# Nanobody mutants at the interface with a FeoA family protein

The target was a FeoA family protein.

Target sequence: MYLASYENDKPCIIENLPDINLLNSLGLRKGSKVSIRSRQFFGGPLVVQIGTRCVAIDKKIAEQIIIKEVH

Starting nanobody (the binder, numbered sequentially along the chain): QVQLQESGGGLVQPGGSLRLSCAASGSITSFLYIGWYRQPPGKQREWVATILNSGQIAYADSVKGRFAISRDNAKNTVYLQMNDLKPEDTAVYYCNAKRDKVESWGQGTQVTVSS

Computed backbone of the complex, before any changes:
């Protein structure tokens, strides 16, 4: 299941993601627990919460991030 | 409901600069994000830039290196500095913000880049 397709405000865990500098600098890695706070309209990024902070993730990059649901 | 008012649009030559302002009727520190969209003539609205409550900034690829978003929390205002303007930047520019799961939009300001 891809992060870009997951429902808002529901936690998930990152299973796989591209190895790119942007994601590393934002602190996203395999095992990170995240949730989607918003999806910006008209090609905008996903606003994703990790811990106590929010980050913006390009929609095309979010389509490459594989997640699993949390029980 | 927060009101958003854009200003600073106008006519400019290619290569020129403009600074857009988005004034909010309330405190901008409580917003999840504030951003800019634009609608070119005859085209769909498209995302331009966003600043999150954390201060993280994101840009559309078409404006990276030319546009800069910033905010002044004391004035409840977000800015879009537009440099090296091109004819394809011609559009109505809209401010957008989200707070408490509610989206707010401004009325738009026209930017025209004409050679």
């Amino acid at each position: 299941m891809y992060l870009a397709s997951y429902e808002n405000d529901k936690p998930c865990i990152i299973e796989n993601l591209p190895d790119i500098n942007l994601l590393n600098s934002l602190g996203l890695r395999k095992g990170s627990k995240v949730s989607i706070r918003s999806r910006q309209f008209f090609g905008g990024p996903l606003v994703v919460q990790i811990g106590t902070r929010c980050v913006a993730i390009d929609k095309k990059i979010a389509e490459q991030i594989i997640i699993k649901e949390v029980h | 409901q927060v009101q958003l008012q854009e200003s600073g649009g106008g006519l400019v030559q290619p290569g020129g600069s403009l600074r857009l302002s988005c004034a909010a009727s309330g405190s901008i520190t409580s917003f999840l994000y504030i951003g800019w969209y634009r609608q070119p003539p005859g085209k769909q609205r498209e995302w331009v830039a966003t600043i999150l409550n954390s201060g993280q900034i994101a840009y559309a690829d078409s404006v990276k290196g030319r546009f800069a978003i910033s905010r002044d929390n004391a004035k409840n205002t977000v800015y879009l500095q537009m440099n090296d303007l091109k004819p394809e930047d011609t559009a109505v520019y809209y401010c957008n913000a989200k707070r408490d799961k509610v989206e707010s939009w401004g009325q738009g300001t026209q930017v025209t880049v004409s050679s």

All structures and binding effects described here were predicted from computer models, and none was measured.

## CDR2 and the polar contacts of CDR3

The first mutant of the starting design, the initial reference, was T50R+N53I. In binder CDR2, Thr50 had packed against and hydrogen-bonded to target Gln40, while Asn53 had no persistent contact. Predicted affinity decreased sharply, and no reliable binding mode emerged. Arginine may have been too long for the space beside Gln40, although either mutation could have been responsible.

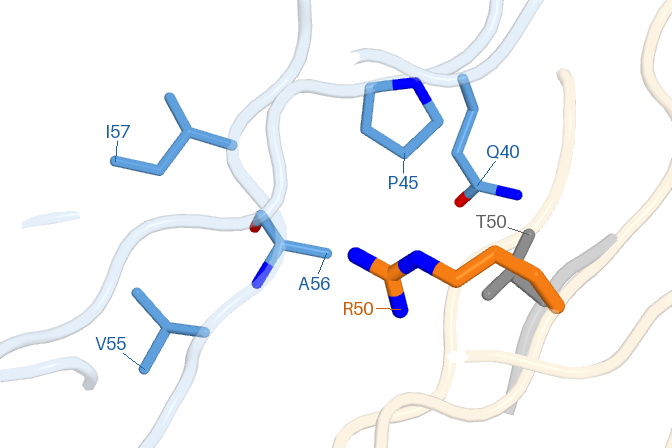
T50R superimposed on the reference pose near target Gln40, Pro45 and Ala56, with the old side chain gray, the new one orange and target residues blue. Throughout, dashed lines are the polar contacts of just the one model drawn; the description keeps to bonds found in a majority of the models.

S54F+K101R changed CDR2 Ser54, which grazed target Cys54, and CDR3 Lys101, which formed a salt bridge with target Asp9. The modelled interface deteriorated. Phe54 packed against target Thr52 and Arg53, and binder Gln44 reached target Phe42, but Arg101 hardly met Asp9. The added packing perhaps failed to offset the lost ion pair.

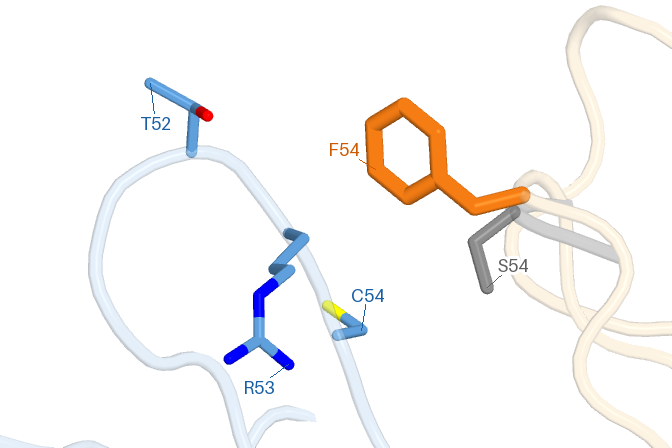
S54F beside target Thr52, Arg53 and Cys54.

In T29L+K98E, CDR1 Thr29 had made no lasting contact, whereas CDR3 Lys98 had packed against and hydrogen-bonded to target Ser38. Predicted affinity increased, and this mutant became the reference. Leu29 remained uninvolved and Glu98 kept the hydrogen bond, although binder Tyr33 lost its contacts with target Ser38 and Val47. An acid plausibly suited nearby target Arg37 better than lysine had, but neither mutation was tested alone.

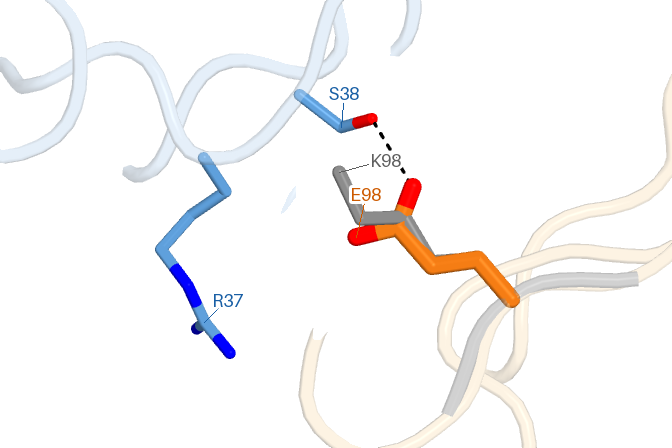
K98E with target Arg37 and Ser38.

S54R+K101Q again altered the serine at the edge of target Cys54 and the lysine paired with target Asp9. A decrease in predicted affinity followed. Arg54 only brushed target Thr52 and Arg53, and Gln101 made marginal contact with Asp9. Neutral glutamine could not sustain a salt bridge, which probably contributed.

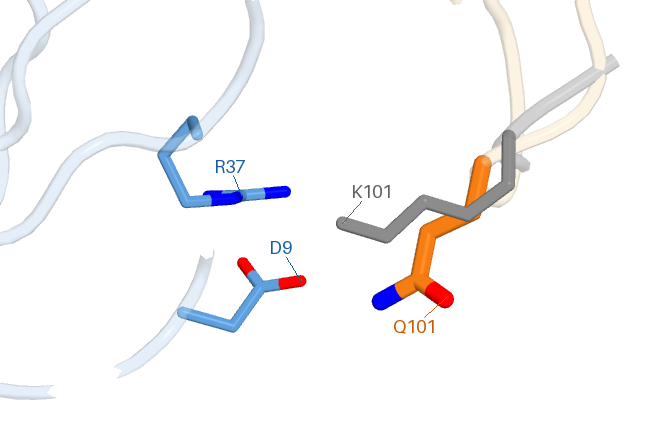
K101Q with target Asp9 and Arg37.

S54W alone replaced the same lightly contacting serine. The modelled interface deteriorated. Trp54 packed against target Arg53 and Cys54, but binder Leu32 came away from target Arg37. Bulk here may therefore have added peripheral contact at the expense of the fit elsewhere.

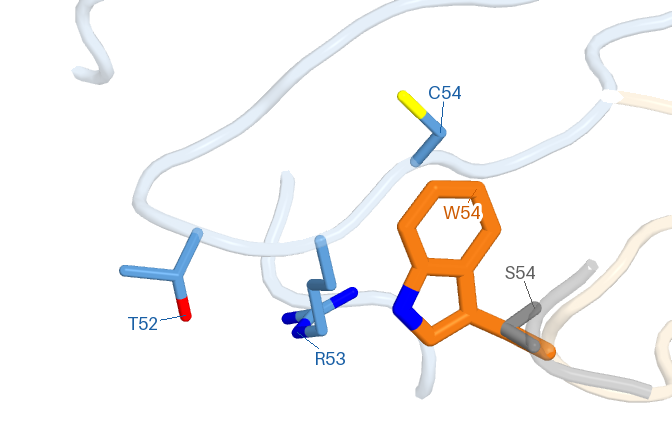
S54W beside target Thr52, Arg53 and Cys54.

## Around target Ser38, Phe41 and Cys54

E98P+E103V replaced two CDR3 glutamates: Glu98, hydrogen-bonded to target Ser38, and Glu103, which lay against target Phe41. Predicted affinity decreased markedly. Val103 stayed on Phe41, joined by binder Trp105, but Pro98 scarcely reached Ser38. Binder Tyr37 lost its hydrogen bond to the Phe41 backbone, and Lys101 its salt bridge to target Asp9. Proline, which restricts the backbone and lacks an amide hydrogen, may have distorted the loop.

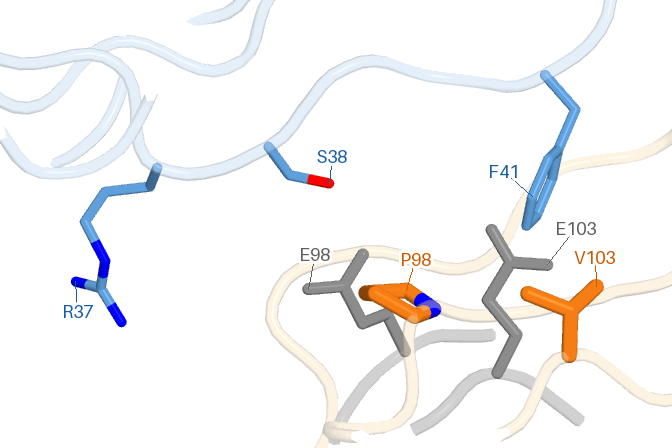
E98P+E103V with target Arg37, Ser38 and Phe41.

With S54Y+E98N, which changed the serine near target Cys54 and the glutamate bonded to target Ser38, the modelled interface deteriorated. Tyr54 hydrogen-bonded to the backbone of target Thr52 and packed against Arg53. Asn98 retained little contact with Ser38, which bonded to binder Tyr33 instead. Bulk at position 54, the shorter neutral side chain at 98, or both could have outweighed the new contacts.

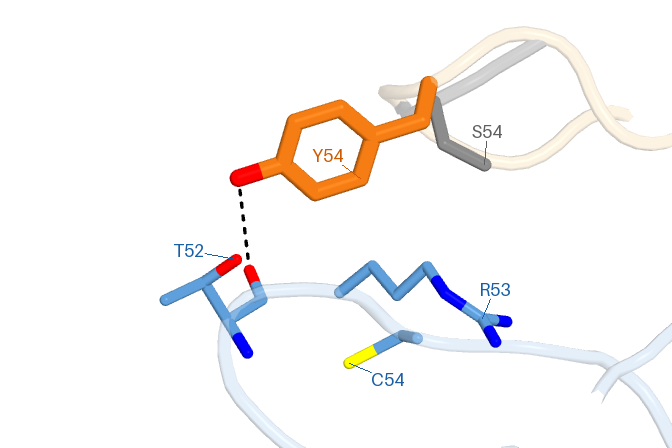
S54Y beside target Thr52, Arg53 and Cys54.

L32I+E103D made conservative changes to CDR1 Leu32, which rested on target Arg37 and Val47, and to Glu103, on target Phe41. Predicted affinity decreased. Ile32 kept Arg37 but exchanged Val47 for target Cys54, while Asp103 remained on Phe41. Branching closer to the backbone may have left isoleucine poorly shaped to reach Val47, although its effect was not isolated.

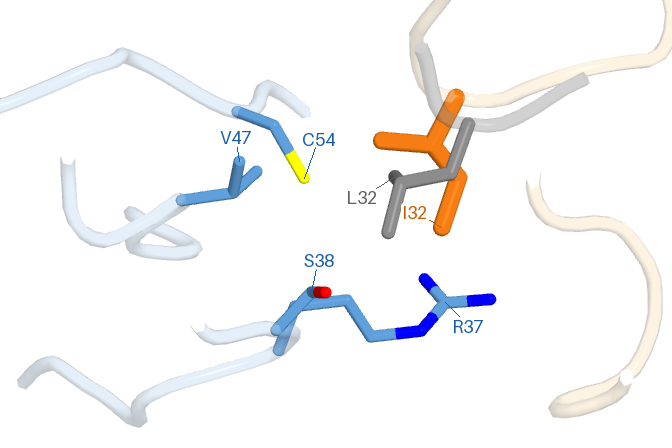
L32I among target Arg37, Ser38, Val47 and Cys54.

## The face opposite target Gln40, Val47 and Ala56

T50V+K101P removed the binder hydroxyl bonded to target Gln40 and the charge paired with target Asp9. The modelled interface deteriorated severely, and the nanobody could not be placed with confidence. Valine resembles threonine in size, so lost polar interactions or a proline-strained CDR3 seemed likelier causes than crowding.

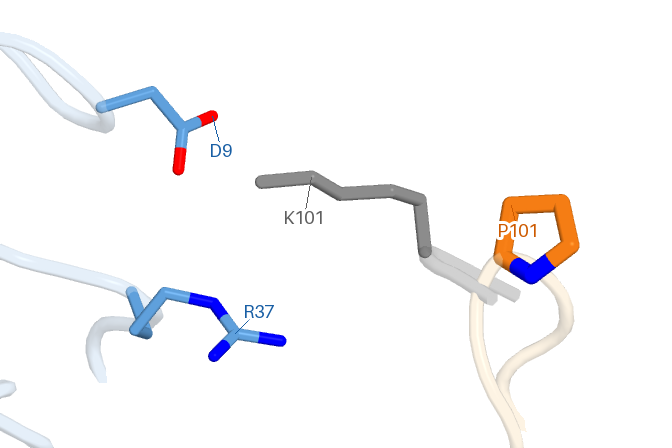
K101P overlaid on the reference pose, with target Asp9 and Arg37.

L52F enlarged CDR2 Leu52, which packed against target Val47, Cys54, Val55 and Ala56. There was a large decrease in predicted affinity, with no dependable bound arrangement. Since phenylalanine is also hydrophobic, its larger, rigid ring probably did not fit this patch.

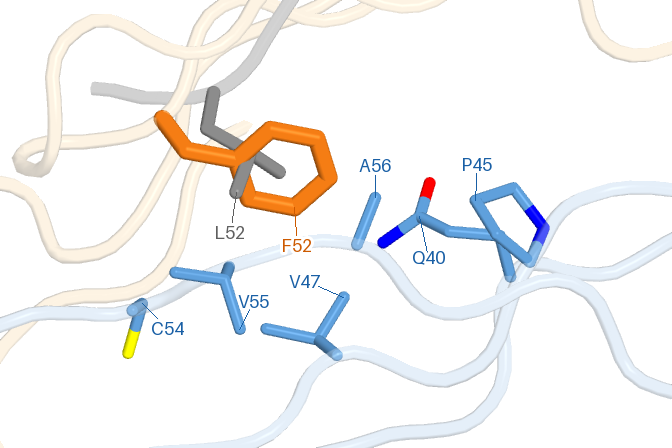
L52F with target Val47, Cys54, Val55 and Ala56.

T50G+L52H changed that leucine together with Thr50, the partner of target Gln40. Predicted affinity decreased steeply, and the binding mode was again unresolved. Histidine would have brought a polar ring to a largely nonpolar surface, while glycine would have left a gap and loosened the backbone.

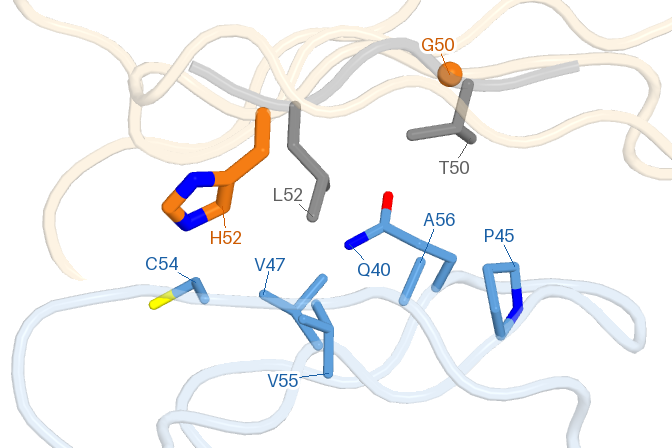
T50G+L52H with target Gln40, Val47, Val55 and Ala56.

In Y33G+Q56L, CDR1 Tyr33 had packed against target Gln40. CDR2 Gln56 had lain on target Val55 and Ala56, hydrogen-bonding to the backbone of the latter. The modelled interface deteriorated greatly, yielding no trustworthy complex. The mutations removed an aromatic ring and a hydrogen-bonding amide, and either loss might have sufficed.

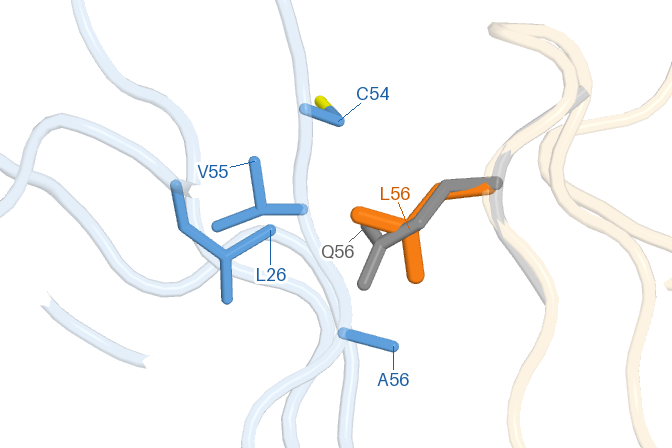
Q56L placed on the reference pose near target Cys54, Val55 and Ala56.

## Target Phe41 and the Arg37 to Gln40 segment

E103V alone replaced the glutamate lying against target Phe41. Predicted affinity increased, and the mutation was carried into the reference. Val103 packed on Phe41, as did binder Trp105, and binder Tyr33 gained contact with target Ser38, although Trp47 left target Gly43. A nonpolar side chain probably suited the aromatic ring better than a carboxylate, which is costly to shield from water. This also pointed to proline as the liability in E98P+E103V.

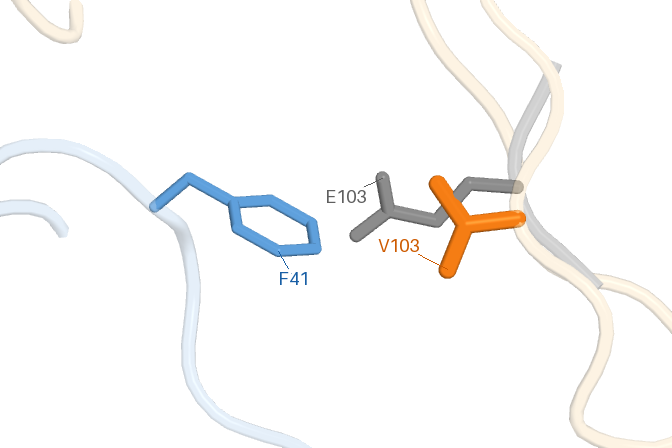
E103V against target Phe41.

E98R reversed the charge of the binder residue hydrogen-bonded to target Ser38. The modelled interface deteriorated. Arg98 bonded instead to the backbone of target Arg37, bringing the two positive side chains close together. Repulsion was the likely cause, consistent with the earlier result for the mutant containing K98E.

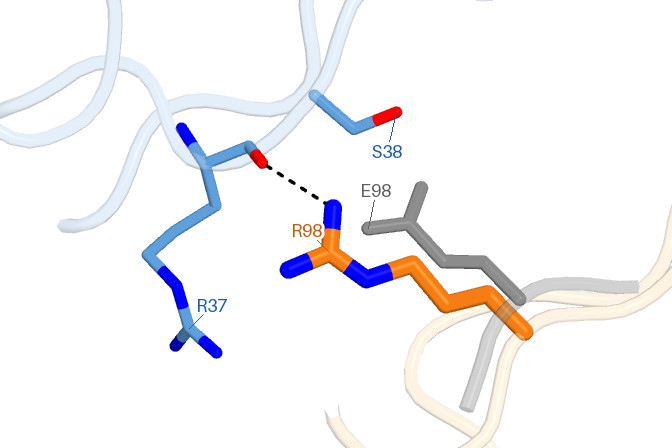
E98R with target Arg37 and Ser38.

T50H+E98D altered Thr50 and Glu98, the hydrogen-bond partners of target Gln40 and Ser38, respectively. Predicted affinity decreased substantially, and no convincing complex was obtained. Histidine may have crowded Gln40, or aspartate may have been too short despite keeping the charge. Because Thr50 was only ever mutated alongside another residue, its own importance remained uncertain.

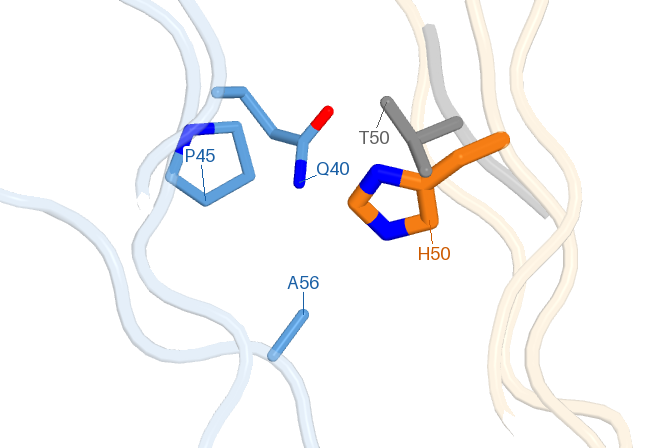
T50H near target Gln40, Pro45 and Ala56.

## Around target Pro45 and Ala56

A58I+K101R changed CDR2 Ala58, which just reached target Pro45 and Ala56, and Lys101, which paired with target Asp9 close to the like-charged target Arg37. The modelled interface improved, making this mutant the reference. Ile58 packed against target Pro45 and Asp58, while Arg101 kept the salt bridge and packed against Arg37. Binder Glu98 gained a salt bridge with Arg37, although Thr50 lost its contacts with target Gln40. Isoleucine plausibly filled space that alanine had left empty, but the two contributions could not be separated. Arg101 had not held Asp9 in S54F+K101R, suggesting that its behavior depended on the other residues present.

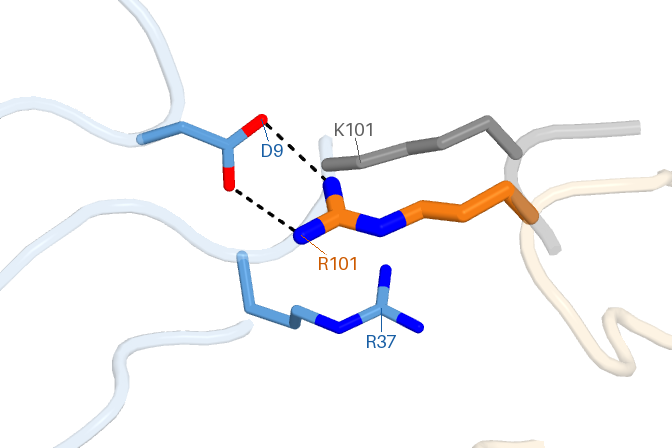
K101R with target Asp9 and Arg37.

L32V+I58L shortened Leu32, which lay on target Arg37 and Val47, and reshaped Ile58, on target Pro45 and Asp58. Predicted affinity decreased. Val32 touched only Arg37, Leu58 traded Asp58 for target Ala56, and binder Glu98 lost its hydrogen bond to target Ser38. As with Ile32, failure to reach Val47 offered a possible explanation, though Leu58 may have shared the cost.

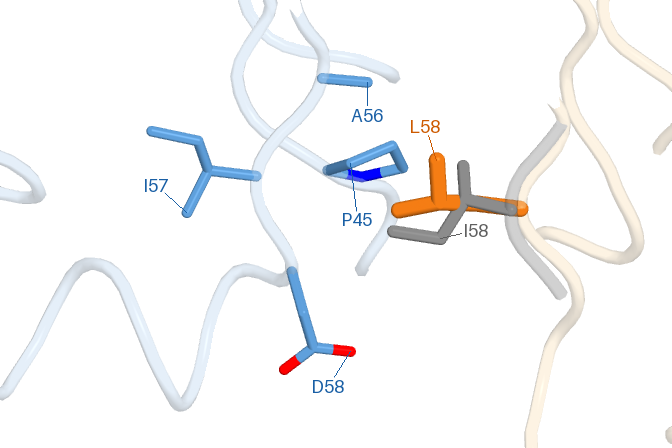
I58L among target Pro45, Ala56, Ile57 and Asp58.

L52G removed the binder side chain covering target Val47, Val55 and Ala56. The modelled interface deteriorated drastically. Gly52 made no persistent contact, presumably leaving the hydrophobic patch unfilled. Together with the phenylalanine and histidine mutants, this suggested a need for a closely fitting aliphatic side chain.

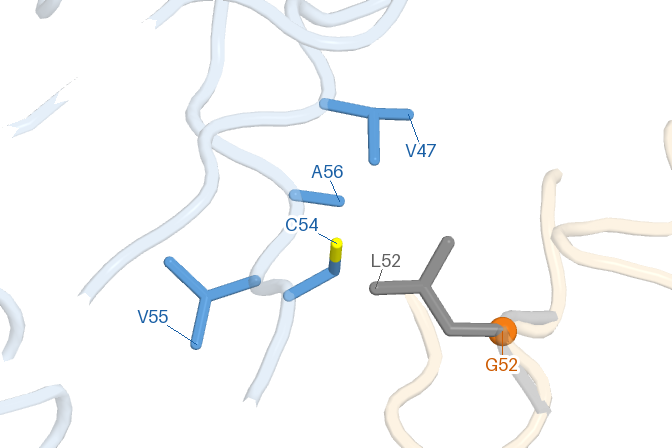
L52G opposite target Val47, Cys54, Val55 and Ala56.

## The complete interface

The best design carried T29L+A58I+K98E+K101R+E103V. Its interface was modelled with confidence, and its predicted affinity showed a large increase over the starting nanobody.

Final sequence: QVQLQESGGGLVQPGGSLRLSCAASGSILSFLYIGWYRQPPGKQREWVATILNSGQIIYADSVKGRFAISRDNAKNTVYLQMNDLKPEDTAVYYCNAERDRVVSWGQGTQVTVSS

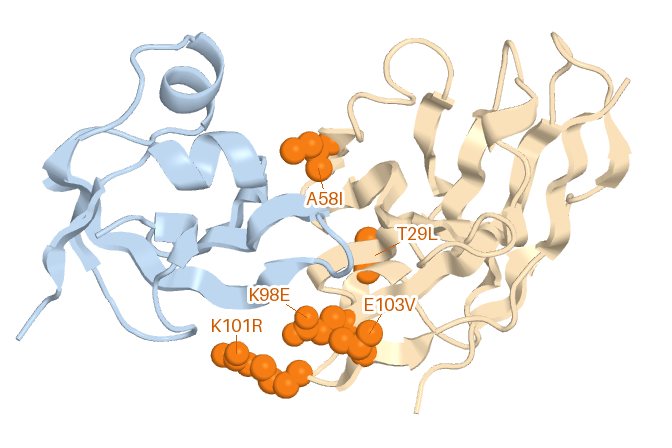
The final complex, with the target pale blue, the binder pale orange and side chains that differ from the start as orange spheres.

The predictions favored a binder that covered the target's nonpolar surfaces with well-fitted side chains. Leucine at binder position 52, on target Val47, Val55 and Ala56, was the clearest preference. Leu32 on target Arg37 and Val47 and Ile58 on target Pro45 were also favored, though only in paired mutants. Target Phe41 was better served by valine than by glutamate at binder position 103. Binder framework residues Tyr37, Arg45, Trp47 and Trp105, never mutated, packed around target Phe41 and Phe42, with Tyr37 and Trp47 also hydrogen-bonding to the target backbone.

Among polar contacts, the models favored glutamate at binder position 98, facing target Arg37 and Ser38, and a positive residue at 101, facing target Asp9. They also supported retaining binder Tyr33, Thr50 and Gln56, although none was tested alone. The predictions argued against rings or glycine at binder position 52, bulky residues at 54, positive charge at 98 and proline at 98 or 101, with the prolines judged only in combination with other mutations.